Side-chain recognition between a nanobody and GrpE

A surface that mixes acidic, basic and hydrophobic side chains with exposed backbone poses a problem for a binder, which must cover the nonpolar patches while finding partners for the polar groups it shields from water. The target here, GrpE from Pseudomonadota, presents such a site across helices, strands and loops. All structures, and the direction of every change in binding, are computed predictions unconfirmed by measurement.

Target sequence: MASDPTAGGAPADMPADADPSLDIPPKPESAAELQQLVDQLQAEKADLQDKQLRALAEAQNVRRRAQQDIEKERKFGIERFARDALSVADNLGRALSALPADLEAVDPALRNVIVGVQATERELQSVLERHGVTRVEALGQPFNAEFHQAMMEVEDSTVPTGTIVQELVPGYLLAGRLLRAAMVAVSKGGPAVRAPSNEN

Starting nanobody: QLQLVESGGGLVQAGGSMRLSCAASGTNPLPVMGWHRQAPGKQRELVAKIMDDSPLYDDSVKGRFTISRDNTKNTVYLQMNSLKVEDTAVYYCAARQGFFGPEYYWGQGTQVTVSS

Predicted structure:
């Protein structure tokens, strides 16, 4: 260990033959150059450590974002398919809405077909529900533009103005997000809507 | 045409219980049946519905009301416990003949009055 002596003090230097492969000049230049090299290597170490920490933080952010994107695709990746399937559901629902109240009066062979269609509808409902497709509540509800589209107004003084009195086309949600608005007829000419939840 | 007939309404004291029944005409299964209510000056609101055997309740009645059905009689029931004055309304039975169709059938309604 050499400290750089001032004139007339202690011996200033020892050659650093075992130093790194860096250029090591003689005596006073040797000590000053070693200190500069140490300072440079410390700065490089700090810079590399900072780059390493930034790279680790970025890798964690990328991983977190990717996990969020995967979850989003699980919930909503079927959106276009589900929207297209709604026409099948609409047609099936219309067919079954036309059934008589009693199937026992219907020819037995035709009755068996109808029961099969009813079972098919039940299975489609189960499939849609399992994949997060649920029906928008409309009939009897107040109109809400987030979920409903008003197609016409109907005079009805028995309910508050703006009540959905007819559901023309069912609406649906995909995992709570609107897939298709319910197309509805809303009332007019009734009493004004009272403020909700404040009965006291 | 499908007809729904409610029964079981009336007057009850707060904290009491009441059971509503709704019988549908015909023998076709009704995959969706339920109850709505309309208090004076308010909009009609969903109380409970049952799709096959899967019930859904409005938050205001969870834990107090129970919907059930007897498919052999095409009948849906609403057991109402711990009744509050705020539950006073005309209660309507509603049904659909399928899961996806837009048409609902409604009963005439039955009055439920909860006195304090």
């Amino acid at each position: 260990m050499a400290s750089d002596p001032t004139a007339g003090g202690a011996p200033a230097d020892m050659p650093a033959d075992a130093d790194p492969s860096l250029d090591i000049p003689p005596k006073p230049e040797s000590a000053a150059e070693l200190q500069q090299l140490v300072d440079q290597l410390q700065a490089e170490k700090a810079d590399l450590q900072d780059k390493q920490l930034r790279a680790l933080a970025e890798a964690q952010n990328v991983r977190r974002r990717a996990q969020q994107d995967i979850e989003k695709e699980r919930k909503f990746g079927i959106e276009r398919f589900a929207r297209d399937a709604l026409s099948v559901a609409d047609n099936l629902g219309r067919a079954l809405s036309a059934l008589p109240a009693d199937l026992e009066a219907v020819d037995p062979a035709l009755r068996n077909v109808i029961v099969g269609v009813q079972a098919t509808e039940r299975e489609l409902q189960s499939v849609l529900e399992r994949h997060g497709v649920t029906r928008v509540e409309a009939l009897g509800q107040p109109f809400n533009a987030e979920f409903h589209q008003a197609m016409m107004e109907v005079e009805d003084s028995t309910v508050p103005t703006g009540t959905i009195v007819q559901e023309l086309v069912p609406g649906y949600l995909l995992a709570g997000r609107l897939l298709r608005a319910a197309m509805v007829a809303v009332s007019k000419g009734g009493p004004a809507v009272r403020a909700p939840s404040n009965e006291n | 045409q499908l007809q729904l007939v409610e029964s079981g309404g009336g007057l009850v004291q707060a904290g009491g219980s009441m059971r509503l029944s709704c019988a549908a005409s015909g023998t076709n299964p009704l995959p969706v049946m339920g109850w709505h209510r309309q208090a004076p000056g308010k909009q009609r609101e969903l109380v409970a519905k049952i799709m096959d055997d899967s019930p859904l309740y409005d938050d205001s009645v969870k834990g107090r009301f129970t919907i059930s059905r007897d498919n052999t009689k095409n009948t849906v029931y609403l057991q109402m416990n711990s009744l509050k004055v705020e539950d006073t309304a005309v209660y309507y039975c509603a049904a659909r003949q399928g899961f996806f169709g837009p048409e609902y059938y409604w009963g005439q309604g039955t009055q439920v009055t909860v006195s304090s």

Numbering runs sequentially along each chain and follows no antibody scheme. Each variant is compared with its parent, the best design up to that point.

The first variant carries Q97K and G98S in the binder's CDR3 loop. Gln97 hydrogen-bonds to the backbone of target Ser97 and Leu99, while Gly98 only grazes target Glu121. The pair is predicted to be helpful and is kept. Lys97 retains the Leu99 bond and rests against Ser97, and Ser98 hydrogen-bonds to target Ser97 and the Gly93 backbone. The added hydroxyl plausibly ties the loop to this helix, although either change could be responsible.

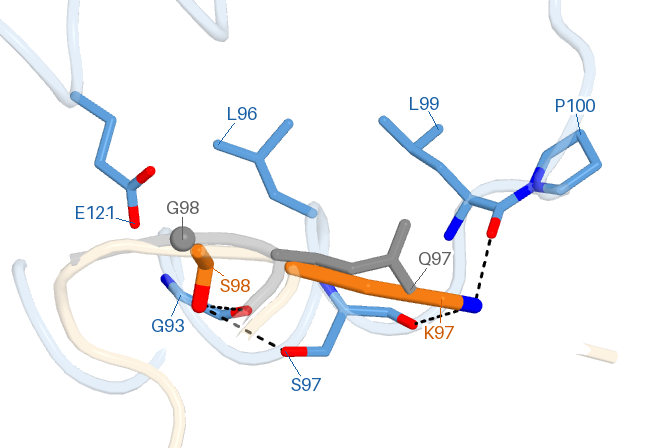
Q97K and G98S are shown near target Gly93, Ser97 and Leu99, with old side chains gray, new ones orange and target residues blue. Throughout, dashed lines are the polar contacts of just the one model drawn; only those that persist from model to model count as bonds in the text.

S98K replaces the serine that now bonds to target Gly93 and Ser97. It is predicted to be very harmful, and no reliable binding pose emerges. Lysine is probably too long for a position so close to the helix.

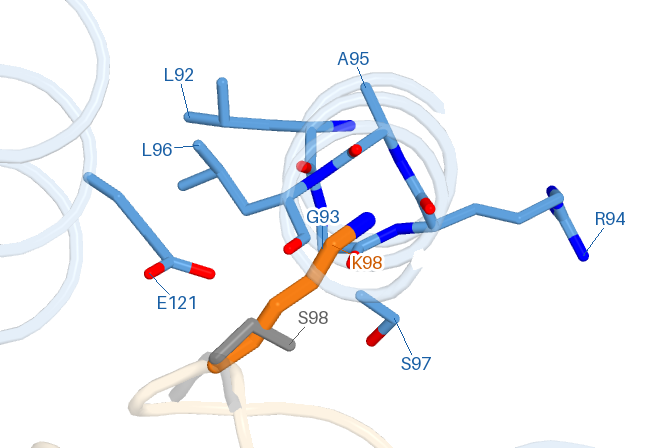
S98K is overlaid on the parent's pose near target Gly93, Leu96 and Ser97.

In CDR2, D52E lengthens the aspartate that forms a salt bridge with target Arg122. This too is predicted to be very harmful, leaving the binder's placement uncertain. Since the charge is conserved, the reach and orientation of the carboxylate seem to matter.

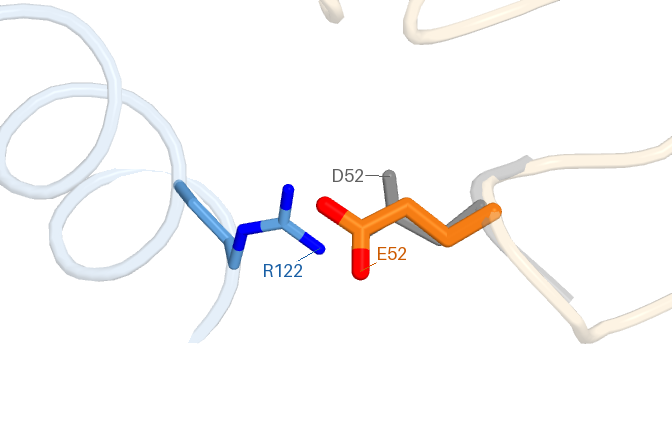
D52E is overlaid on the parent's pose beside target Arg122.

D52S, S98R and Y105V together alter the partner of target Arg122, the serine against target Gly93, and a tyrosine that skims target Ser97. The combination is predicted to be severely harmful and yields no dependable complex. A lost salt bridge and crowding at the helix are both plausible causes.

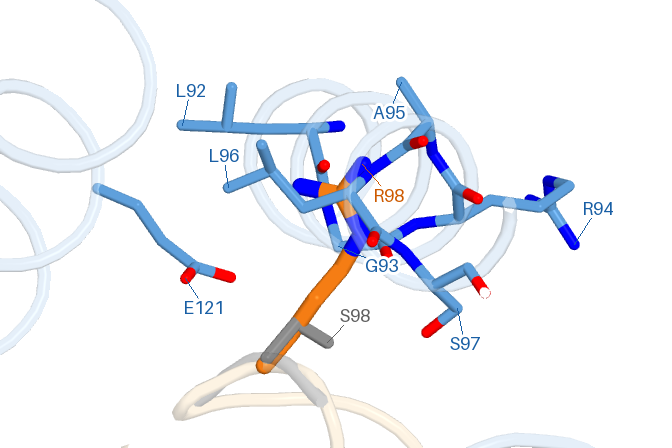
S98R is placed on the parent's pose near target Gly93, Ser97 and Glu121.

Another variant pairs D52S with Y104E, changing the residues that meet target Arg122 and Leu139, respectively. A strongly harmful effect is predicted, with no trustworthy pose. Serine cannot supply the charge of aspartate, and glutamate is a poor neighbour for leucine, so either could be at fault.

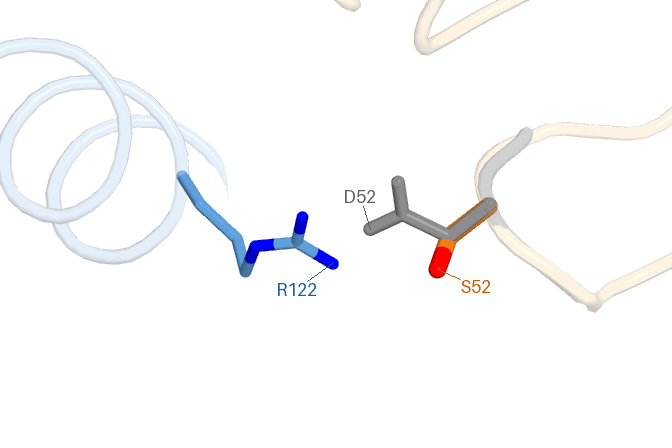
D52S is shown on the parent's pose with target Arg122.

R96Q removes the charge from binder Arg96, which lies against the likewise positive target Arg135. The change is predicted to be very harmful, and the binder has no well-defined placement. Arginines can stack their flat guanidinium groups, and such packing may outweigh the repulsion here.

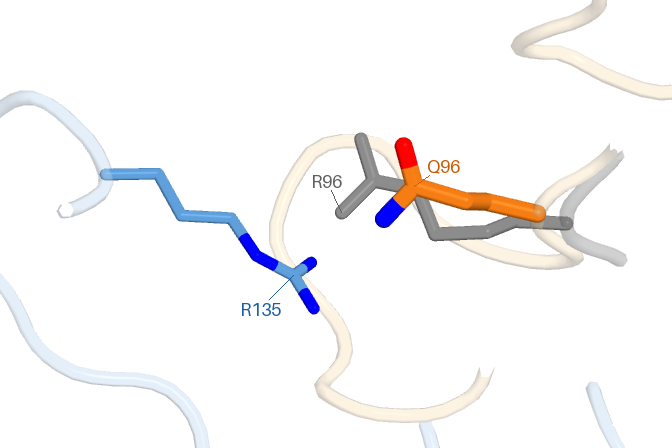
R96Q is superimposed on the parent's pose beside target Arg135.

Y105Q exchanges the tyrosine at the fringe of target Ser97. It is predicted to be helpful, and this variant becomes the parent. Gln105 makes no persistent contact, but other binder residues shift. Thr27 bonds to the backbone of target Leu103, Ser98 meets target Leu96, and Glu103 meets target Leu139, while contacts with target Thr163, Pro170 and Tyr172 lapse. The benefit appears indirect, and the contacts do not settle its cause.

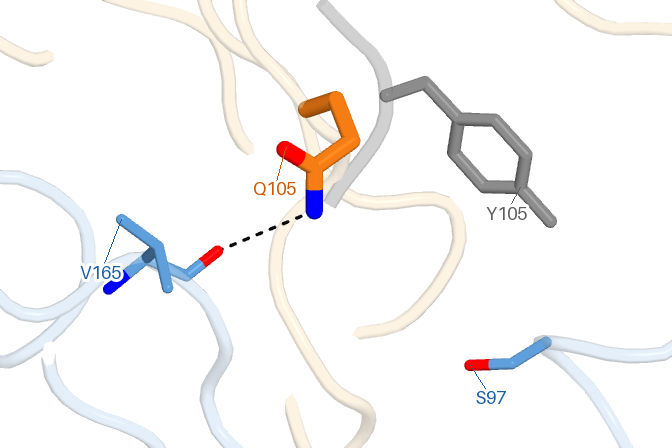
Y105Q is shown with target Ser97 and Val165.

In CDR1, G26L adds a side chain where glycine lightly brushes target Ala101 and Asp102. The prediction is that this is harmful. Leu26 leans on Ala101, but binder Thr27 and Asn28 lose their backbone hydrogen bonds to that residue, and the bond to target Leu103 also goes. Glycine probably permits a loop shape that aligns the two backbones.

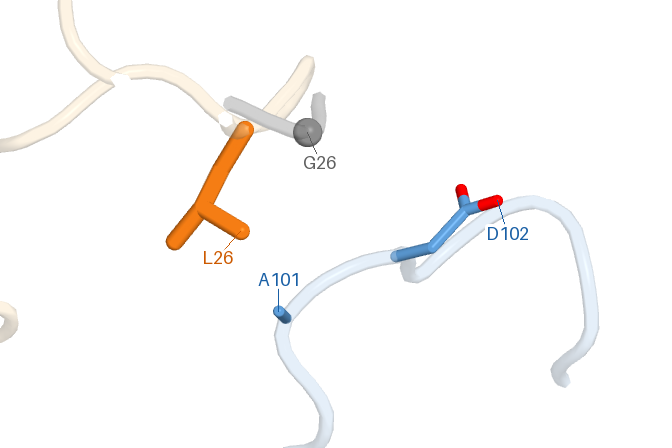
G26L appears beside target Ala101 and Asp102.

T27V, S98R and F100S come together. Thr27 bonds to the target loop from Ala101 to Leu103, Ser98 to target Gly93 and Ser97, and Phe100 nestles among target Ala89, Glu121, Leu124, Gln125 and Leu128. The set is predicted to be highly harmful and gives no credible pose. The missing hydroxyls, the bulky arginine and the emptied pocket may all contribute.

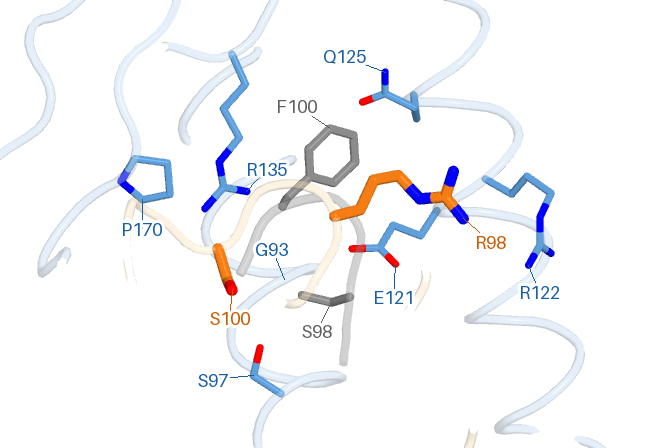
F100S and S98R are overlaid on the parent's pose near target Gly93, Ser97, Glu121 and Gln125.

R96K puts a different cation in place of the arginine lying against target Arg135. It is predicted to be very harmful. Lys96 stays near the like charge but loses the packing, and binder Met51 parts from target Gln125 amid other shifts. Together with R96Q, this suggests that the guanidinium shape is what the position needs.

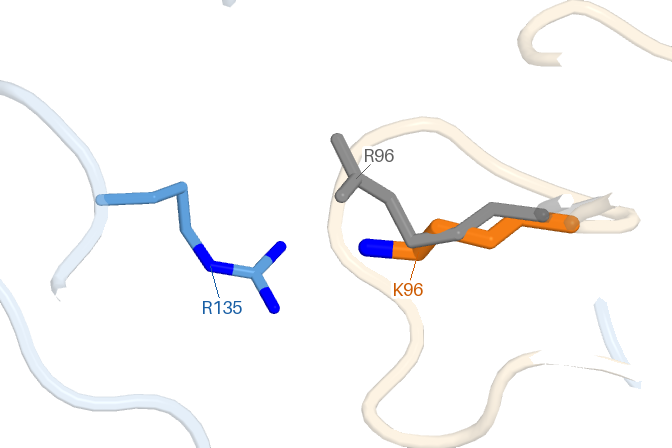
R96K is drawn next to target Arg135.

L56S and P102S change two residues with only marginal contacts, Leu56 near target Glu137 and Pro102 near target Ser97, Arg135 and Glu167. Jointly they are predicted to be helpful, and both are carried forward. Ser102 hydrogen-bonds to Glu167, Ser56 has no lasting contact, and binder Tyr104 replaces Glu103 against target Leu139. The new hydrogen bond is a reasonable explanation, but neither change is tested alone.

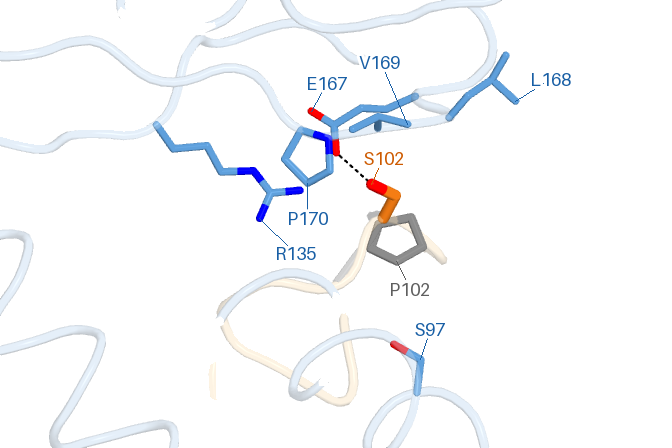
P102S is shown among target Arg135, Glu167, Leu168 and Pro170.

N28S shortens an asparagine that hydrogen-bonds to target Pro100, Ala101 and Gln118, while F100Y adds a hydroxyl to the ring beside target Ala89 and Leu124. This pairing is predicted to be severely harmful, with no convincing complex. Serine may fall short of its partners, or tyrosine may overfill the pocket.

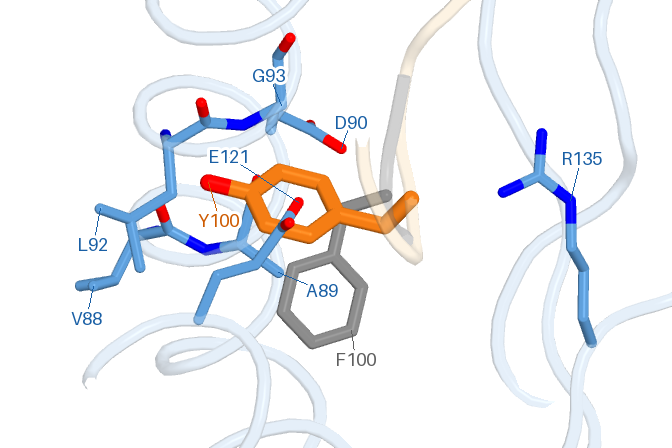
F100Y is placed on the parent's pose near target Ala89, Leu92 and Glu121.

P31D and K49Y replace a proline at the edge of target Arg122 and a lysine salt-bridged to target Glu137. The predicted effect is very harmful, and the pose is unresolved. Loss of the ion pair is a likely cause, though removing proline could also loosen CDR1.

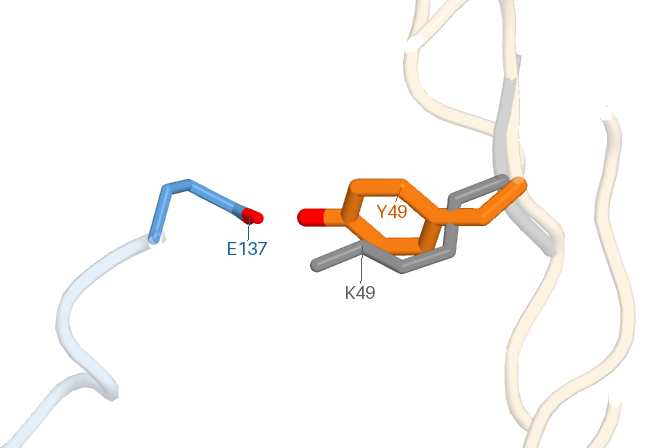
K49Y is superimposed on the parent's pose beside target Glu137.

D58P, F99Y and F100H change a residue with no stable target contact and two neighbouring rings. Phe99 lies across target Glu121, Arg122 and Gln125, and Phe100 fills the pocket by target Leu124. The three are predicted to be helpful together and pass into the parent. Pro58 remains unengaged, and Tyr99 keeps the old contacts. His100 trades target Leu128 for Tyr172 and adds hydrogen bonds to Glu121 and Gln125, while binder Ser102 gains one to the backbone of target Leu168. Imidazole may suit this pocket by combining a flat ring with polar nitrogens, though its share of the gain is not isolated.

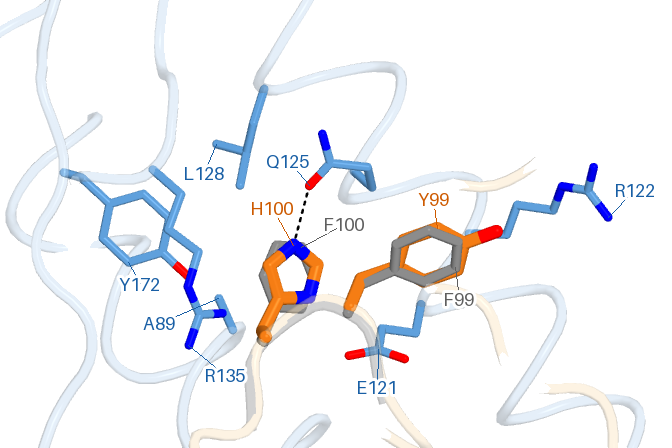
F100H and F99Y are shown with target Ala89, Glu121, Arg122, Gln125 and Tyr172.

T27H and S102K replace two hydroxyl-bearing residues, Thr27 bonded to target Ala101 and Asp102, and Ser102 bonded to the backbone of target Glu167 and Leu168. They are predicted to be strongly harmful, and no reliable pose is found. Larger side chains probably cannot reproduce these short-range bonds at one or both sites.

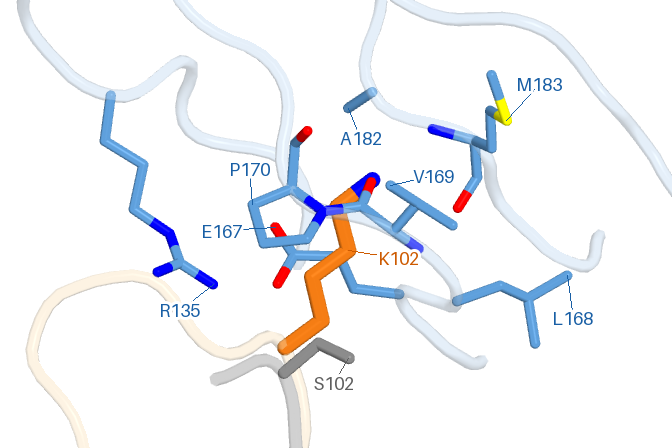
S102K is overlaid on the parent's pose near target Glu167, Leu168 and Pro170.

The best design overall carries L56S, D58P, Q97K, G98S, F99Y, F100H, P102S and Y105Q. It is predicted to bind far better than the starting nanobody, through a confidently modelled interface.

Final sequence: QLQLVESGGGLVQAGGSMRLSCAASGTNPLPVMGWHRQAPGKQRELVAKIMDDSPSYPDSVKGRFTISRDNTKNTVYLQMNSLKVEDTAVYYCAARKSYHGSEYQWGQGTQVTVSS

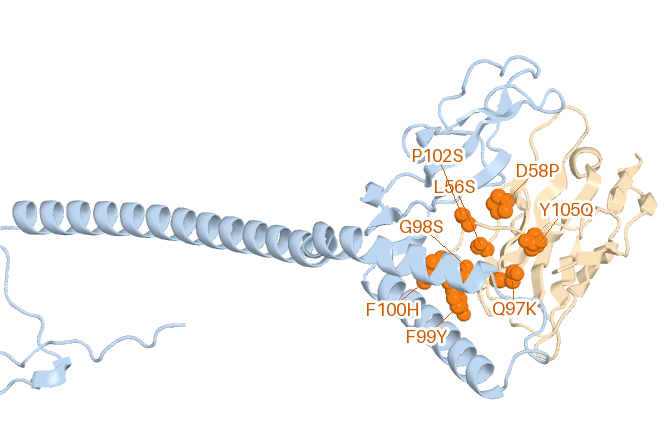
The final complex shows the target in pale blue and the binder in pale orange, with side chains that differ from the start as orange spheres.

The predictions favor a binder whose CDR3 carries the interface. They prefer arginine at binder position 96 against target Arg135, and small hydrogen-bonding side chains at 98 and 102, where the target backbone is close. The best design also has Lys97 bonded to target backbone, an aromatic ring at 99, and histidine at 100 in the partly polar pocket, though these choices, like the two serines, arrive in combination. Around this core, binder Asp52 and Lys49 pair with target Arg122 and Glu137, and Tyr104 covers target Leu139. Binder Gly26 appears to let Thr27 and Asn28 align with the target loop at Ala101, and the peripheral position 105 does better with glutamine than with tyrosine.

The predictions disfavor lysine at 98, leucine at 26, and even the charge-preserving swaps at 52 and 96. With less certainty, they argue against bulk at 27 and 102, serine or tyrosine at 100, and loss of the lysine at 49. At this site, the length and shape of a side chain appear to count as much as its charge.